The target was a rhodanese domain-containing protein, or possibly just one domain of it.

Target sequence: MAFVLGSGLTGADWDFGHEGASIVGLWRFKFLSEGNLTSAGIPDGAVLDQGYSAWHSDGTEIMNSGRDPLTGSFCLGAWKQTGRSSFKLSHYAMNWSGLTVDAKGNVILDPKTKQPLNVLIGPSNISENVTVDGDRDSFQGTFTIENYDPLGKVLIRLTGKVTAVRLTADSPGFVQ

The site combined strand residues such as Leu99, Val101 and Ile121 with neighbouring loops, offering both hydrophobic surface and exposed backbone. The starting design was a 77-residue minibinder.

Starting sequence: MSEEEREILEEAKEVGERLAKELGYDKVSVYLQDKEFVREVLKRYGLDYDSENARFVTITLVKDGRSYPVLVVLERS

Co-folded model of the target and the binder:
């Protein structure tokens, strides 16, 4: 019973080094909503985001999110191993308004540039707890997204499931 | 949540539902922004809203793996 849960696991049991960890590599991911119907009107199973993430052997992560780039589609994180095939990510972005409108729905323009006004709203965090499958070509787990105001008040919390498939140099150009 | 906050979010949701219909999105979620921060930023752009009456809400338009935040500026009488 080398891996008794919660029993003072040593770093040696989980110390594969970041380079050898099964999570390292490039992934095609999706976030699926779960538990957000009451708070936000979002039914379970709705795809909240999708894109690509690269988990690096130095313990960092980069995500290319499917959000409009003007709203903050670039995200950075740090991960650690939490079990033989399990990992935790804490992942950050800056959230921007993108489109700004008045009460009638008219677009508000930046007076100087005459482009749609784009205002920094605040930081956000996505936390993930994931498990990589035995053949190392997919992972699944849970996520929580929190968007904050500039003082750290949680403006919205969204939860759900994350799934991902590994990408390699031999992967097809289009992956679902 | 205060009664004022509830009314503001409902007004913003109505704006968002109108936009979602026009743009072909299915759902709208809403959340209130820090008015002091947003007002200060907008003022630097030359948009000087009344601190007593202006409120700022982010709506999110959602469709099939796409989400688009929109900042709504609401002025109260």
């Amino acid at each position: 019973m080398a891996f008794v849960l919660g029993s003072g696991l040593t770093g040696a049991d989980w110390d594969f080094g970041h380079e050898g960890a099964s999570i390292v590599g490039l992934w095609r991911f999706k976030f699926l909503s779960e538990g957000n119907l009451t708070s936000a009107g979002i039914p379970d199973g709705a795809v909240l985001d999708q894109g690509y993430s690269a988990w690096h052997s130095d313990g960092t992560e980069i995500m290319n999110s499917g959000r409009d780039p003007l709203t903050g589609s670039f995200c950075l994180g740090a991960w650690k191993q939490t079990g033989r095939s399990s990992f935790k990510l804490s992942h950050y972005a800056m959230n921007w308004s993108g489109l700004t409108v008045d009460a009638k729905g008219n677009v508000i323009l930046d007076p100087k540039t005459k482009q749609p006004l784009n205002v920094l709203i605040g930081p956000s965090n996505i936390s993930e707890n994931v498990t990589v499958d035995g053949d190392r070509d997919s992972f699944q787990g849970t996520f929580t997204i929190e968007n904050y105001d500039p003082l750290g008040k949680v403006l919205i919390r969204l939860t759900g499931k994350v799934t991902a498939v590994r990408l390699t140099a031999d992967s097809p150009g289009f992956v679902q | 949540m205060s009664e004022e906050e509830r009314e503001i979010l409902e007004e913003a949701k109505e704006v968002g539902e109108r936009l979602a219909k026009e743009l072909g999105y299915d759902k709208v979620s809403v959340y209130l922004q820090d008015k002091e921060f947003v007002r200060e930023v907008l003022k630097r752009y030359g948009l000087d809203y009344d601190s007593e009456n202006a409120r700022f809400v982010t709506i999110t338009l959602v469709k099939d793996g796409r989400s688009y935040p929109v900042l709504v500026v609401l002025e109260r009488s």

All structures and binding changes here were predicted by a computer model, not observed. Each mutant was compared with the baseline, meaning the best design up to that point.

The first mutant was F37A. The binder's Phe37, in helix 2, had rested against the target's Leu120, Ile121 and Pro150. Per the model, F37A probably impaired recognition severely. No reliable complex emerged, plausibly because a methyl group could not cover the patch the ring had occupied.

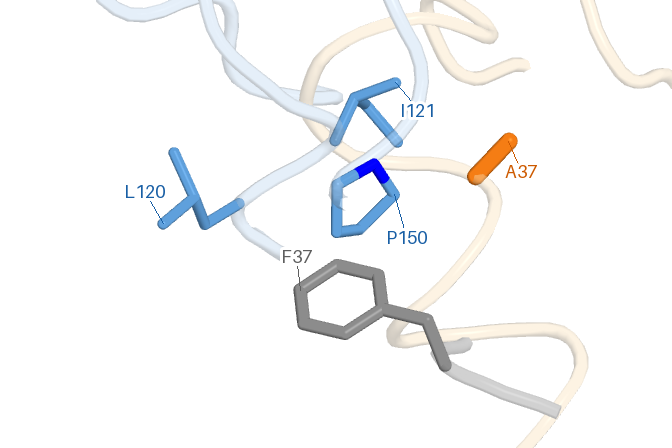
F37A overlaid on the earlier pose near target Leu120, Ile121 and Pro150, with the old side chain gray, the new one orange and target residues blue. The close-ups each come from a single predicted structure, whose polar contacts are dashed; some don't hold up in repeat predictions, and the text doesn't count them.

L19M changed a helix 1 leucine that touched the target's Val101. Compared with the baseline, it was predicted to reduce affinity sharply, and the model could not place the binder with confidence. Methionine is also hydrophobic, so its longer, unbranched shape may have been the problem.

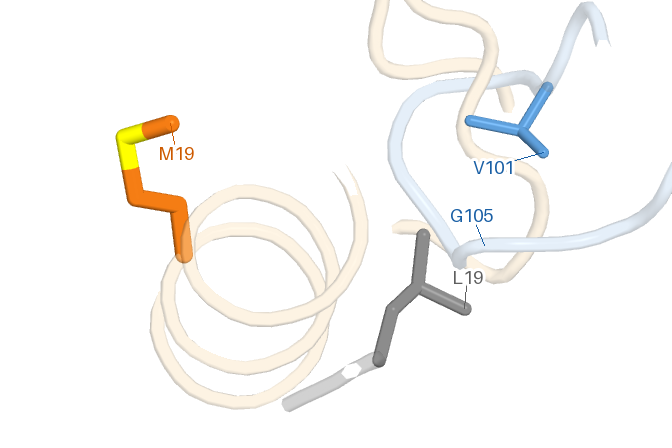
L19M overlaid on the earlier pose, with target Val101 and Gly105.

L47F replaced a loop leucine lying against the target's Pro111. My read of the prediction: probably a large loss in affinity. There was no dependable pose to inspect, but a rigid ring may have been too bulky there.

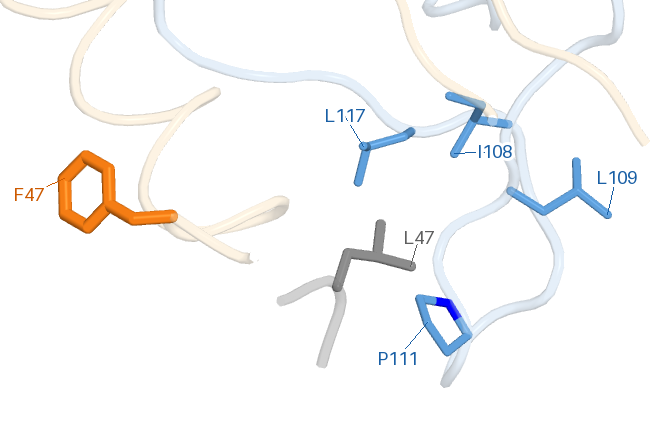
L47F overlaid on the earlier pose, near target Ile108, Pro111 and Leu117.

G65R altered a loop glycine whose backbone hydrogen-bonded to that of the target's Val47. The model suggested it badly weakened recognition, and offered no convincing binding mode. Glycine permits backbone angles and close approaches that other residues resist, and this loop may have needed that freedom.

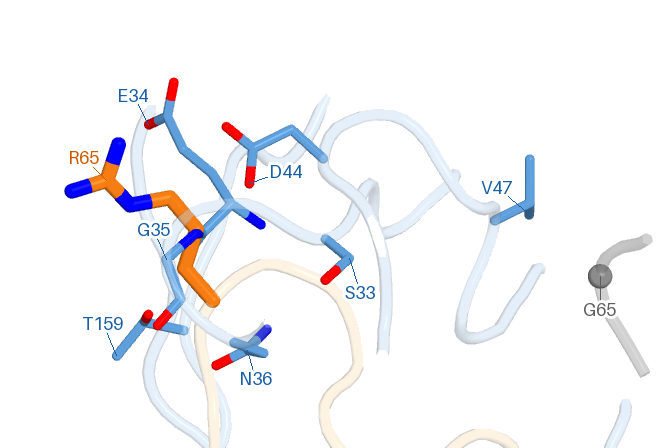
G65R overlaid on the earlier pose, near target Glu34, Asp44 and Val47.

G65Y/L74V changed the same glycine along with Leu74, which met the target's Ala103 from strand 3. Against the baseline, the pair was predicted to cut affinity steeply. The pose was again uncertain. That fitted a need for glycine, although L74V could have contributed.

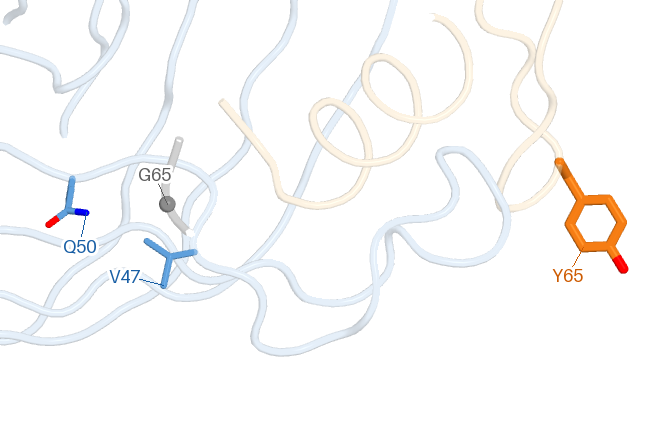
G65Y overlaid on the earlier pose, with target Val47 and Gln50.

Next came Y31K/P69T. In strand 1, Tyr31 had hydrogen-bonded to the target's Asn95 and touched Leu155 and Ile156, while Pro69 in strand 3 had contacted the target's Thr71. I read the prediction as a probable gain in affinity, and this became the baseline. Lys31 hydrogen-bonded to the backbone of the target's Ser39, and Thr69 had no steady partner. The binder's Tyr45 gained a hydrogen bond to the Leu120 backbone, though Leu19, Lys27 and Ser29 lost contacts. Threonine generally suits strands better than proline, but neither edit could be credited individually.

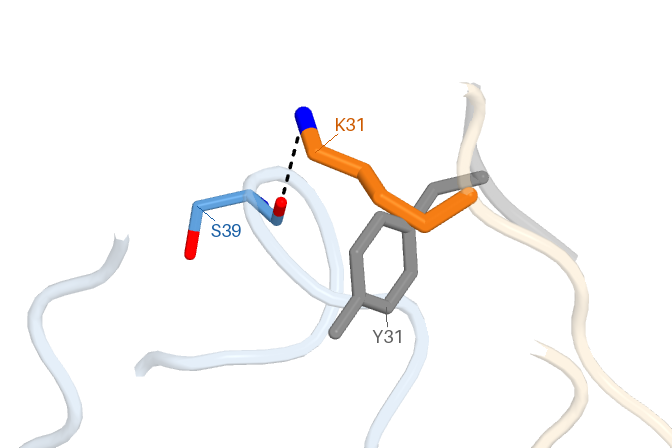
Y31K near target Ser39, with the old binder overlaid on the new pose.

V15S/Y45I changed helix 1's Val15, which touched the target's Ala103, and helix 2's Tyr45, which lay on Leu117 and Val119 and bonded to the Leu120 backbone. Per the model, recognition probably suffered greatly, with no trustworthy complex. Serine offered less hydrophobic surface and isoleucine lacked the hydroxyl, so either could have been responsible.

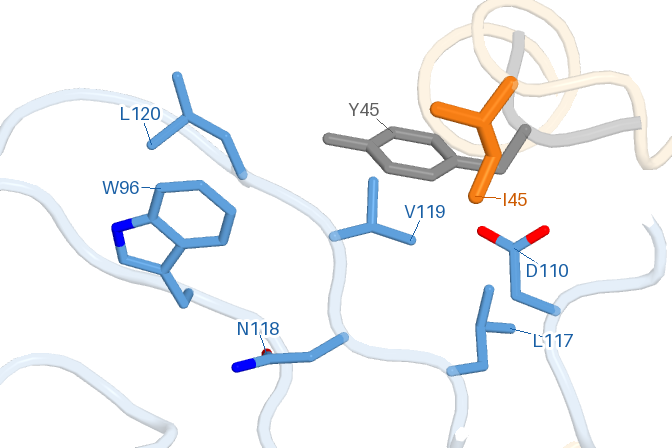
Y45I with target Leu117, Val119 and Leu120.

L42F/G46A involved two marginal contacts: Leu42 in helix 2 grazed the target's Leu117 and Val119, and Gly46 in the following loop grazed Pro111. Relative to the baseline, predicted affinity fell substantially. Phe42 found no steady partner, Ala46 still only brushed Pro111, and the binder's Phe37 lost the target's Asp149 and Leu155. The added bulk may have displaced helix 2, though I could not say through which edit.

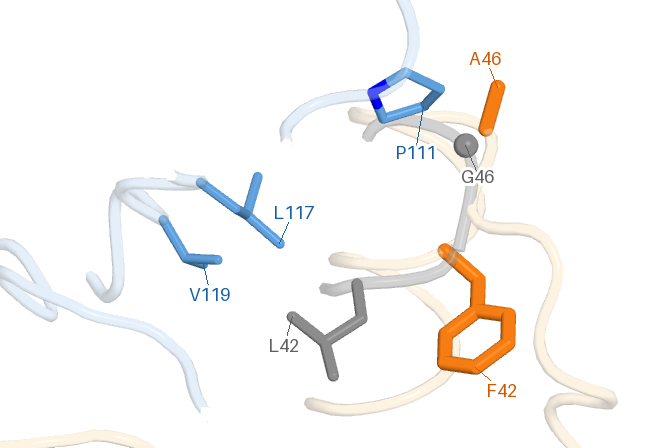
L42F/G46A with target Pro111, Leu117 and Val119.

F37L revisited Phe37, which by then touched the target's Ile121, Asp149, Pro150 and Leu155. My read of the model: probably a loss in affinity. Leucine kept Asp149 and Leu155 but lost Ile121 and Pro150. Together with F37A, this suggested the patch needed a broad side chain to span it.

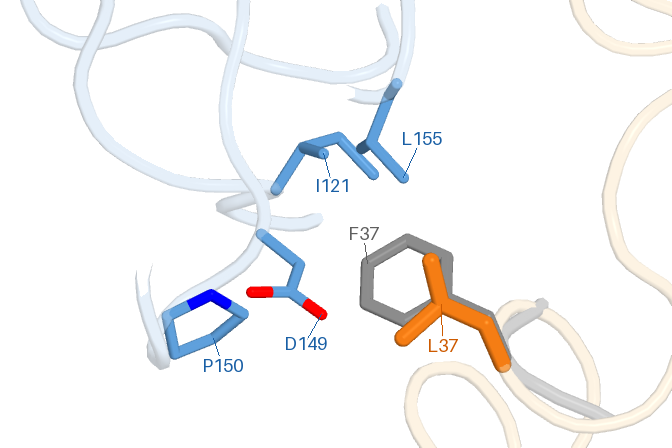
F37L with target Ile121, Asp149, Pro150 and Leu155.

V30P changed a strand 1 valine with no steady target contact. Per the model, it probably enhanced recognition greatly, and it was carried forward. Proline made no steady contact either, but the binder's Leu19, Lys27 and Ser29 picked up the target's Val101, Pro43 and Ile42, respectively. Its Arg18 lost a hydrogen bond and Phe37 lost Leu155. I inferred an indirect effect, with proline perhaps bending the strand into a better fit.

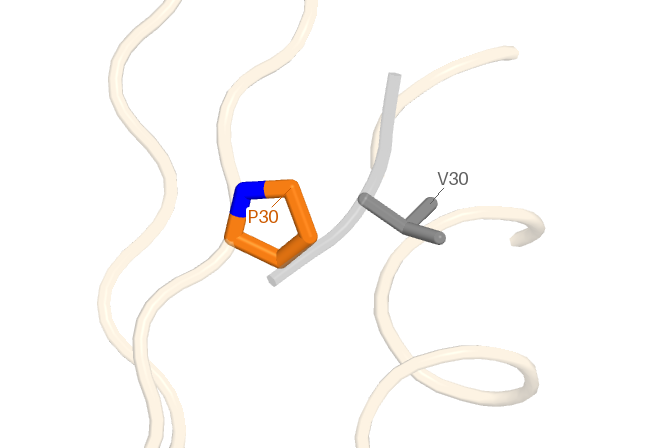
V30P, with no target residue close enough to be drawn.

K31M replaced Lys31, which now lay against the target's Ile156. Compared with the baseline, it was predicted to lower affinity considerably. Methionine kept that contact, but the binder's Lys27, Gln33 and Ser67 lost theirs, while Thr69 and Leu71 gained the target's Ser97. Lysine's charged tip may have helped set the pose, though the local contacts did not explain the drop.

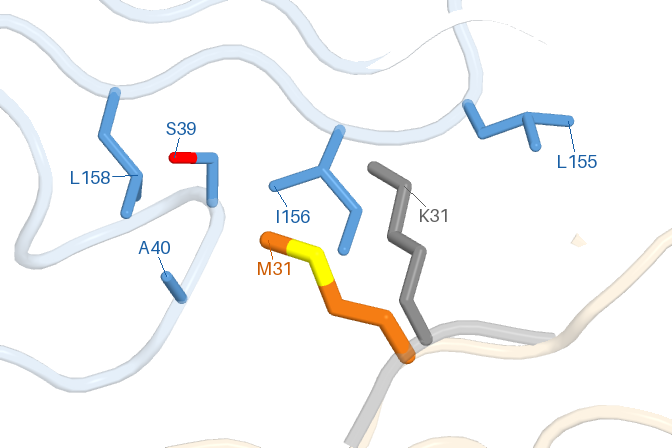
K31M with target Ser39, Leu155 and Ile156.

V62Y altered a strand 2 valine touching the target's Leu48. My reading was a probable loss in predicted affinity. Tyrosine kept Leu48 and reached the target's Ile42, but the binder's Gln33 lost Leu155 and Tyr45 lost Val119. The ring may have won its extra contact by nudging the binder out of position.

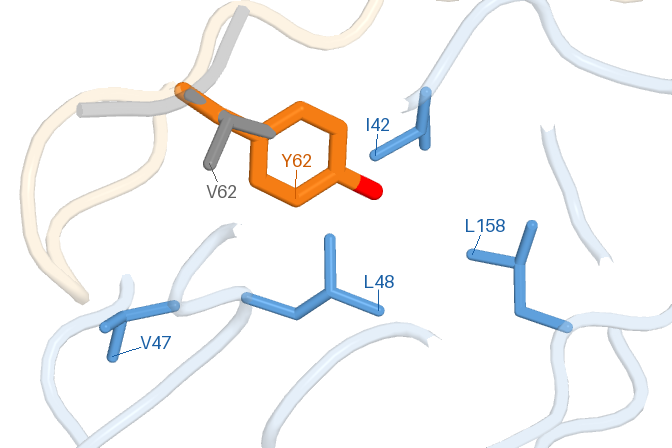
V62Y with target Ile42, Val47 and Leu48.

Q33Y changed a loop glutamine resting on the target's Leu155. According to the model, it probably impaired recognition. Tyrosine added the target's Ile121, but the binder's Leu19, Val62 and Ser67 lost contacts, and its Asp34 approached the like-charged Asp149. Again, a bigger side chain seemed to cost more elsewhere than it gained locally.

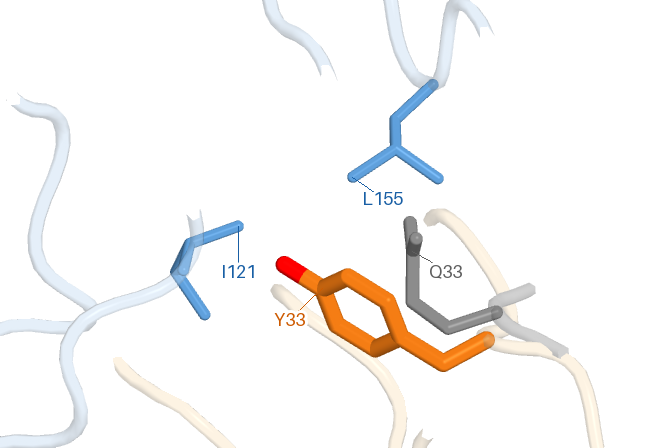
Q33Y with target Ile121 and Leu155.

Y68H replaced Tyr68 in strand 3, which touched the target's Asp68, Thr71, Gly98 and Leu99 and hydrogen-bonded to the Gly98 backbone. Set against the baseline, it was predicted to weaken affinity dramatically. Histidine kept only Asp68, and the neighbouring Thr69 lost its backbone bond to Gly98. The smaller, more polar ring probably could not anchor this end of the strand.

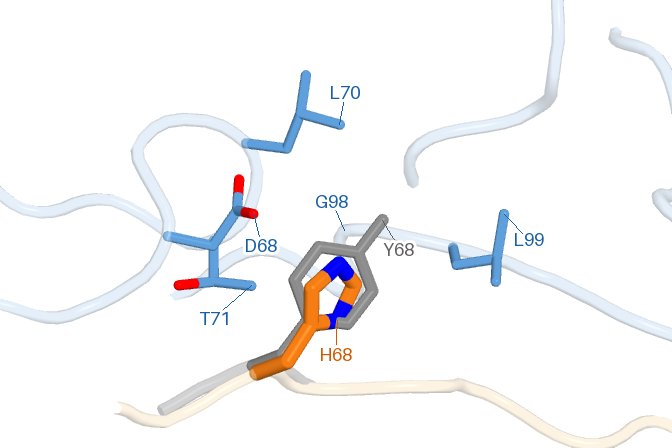
Y68H with target Asp68, Thr71, Gly98 and Leu99.

T69P restored the original proline in place of Thr69, which now touched the target's Thr71 and Ser97 and bonded backbone to backbone with Gly98. My read of the prediction: probably a major loss in affinity. Proline kept Thr71 and the Gly98 bond and traded Ser97 for Ile121, while the binder's Lys27 and Ser29 lost their contacts. Its rigid backbone may have shifted the sheet. This supported keeping threonine, without settling which edit had driven Y31K/P69T.

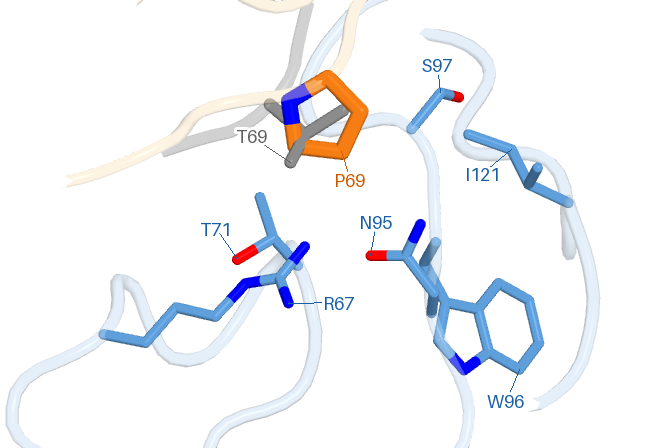
T69P with target Thr71, Ser97 and Ile121.

T58V changed a strand 2 threonine that only skimmed the target's Ile121 and Ile156. Per the model, it probably enhanced recognition, and it was kept. Valine settled against Ile121, although the binder's Asp34 moved near the like-charged Asp149. Swapping a hydroxyl for a methyl likely suited this hydrophobic spot without adding bulk.

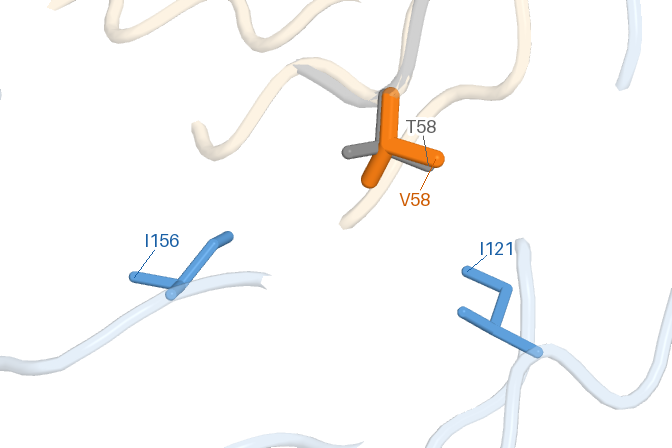
T58V with target Ile121 and Ile156.

That made V30P/Y31K/T58V/P69T the best design overall, with a confidently modelled interface and a predicted large improvement over the start.

Final sequence: MSEEEREILEEAKEVGERLAKELGYDKVSPKLQDKEFVREVLKRYGLDYDSENARFVVITLVKDGRSYTVLVVLERS

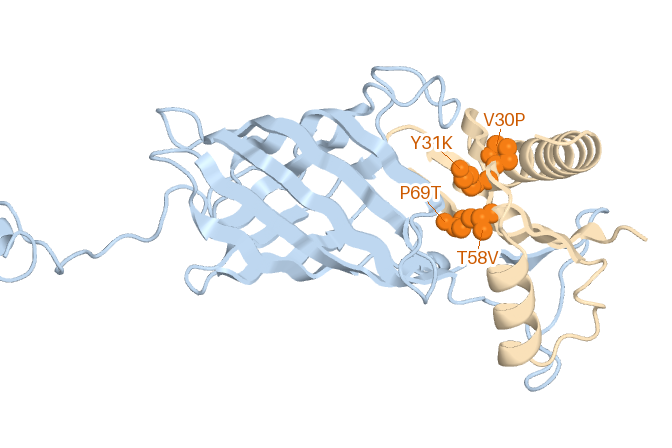
The final complex, with the target pale blue, the binder pale orange and side chains that differ from the start as orange spheres.

For this target, the predictions favored a binder strand running along target residues 98 to 103, held by backbone hydrogen bonds from Thr69, Leu71 and Val73 and anchored by Tyr68. Around it, they favored well-fitted hydrophobic side chains: binder Phe37 on target Ile121 and Pro150, Val58 on Ile121, Leu19 on Leu99 and Val101, Leu47 on Pro111 and Leu117, and Val62 on Leu48. The binder's Val15 and Tyr45, the latter bonded to the target's Leu120 backbone, also looked worth keeping, though they were only changed together.

The model also preferred glycine at binder position 65, proline at 30, lysine over methionine at 31 and threonine over proline at 69. It disfavored shrinking the aromatics at 37 and 68, methionine at 19, and large rings at 33, 47 and 62, even where a ring reached more of the target.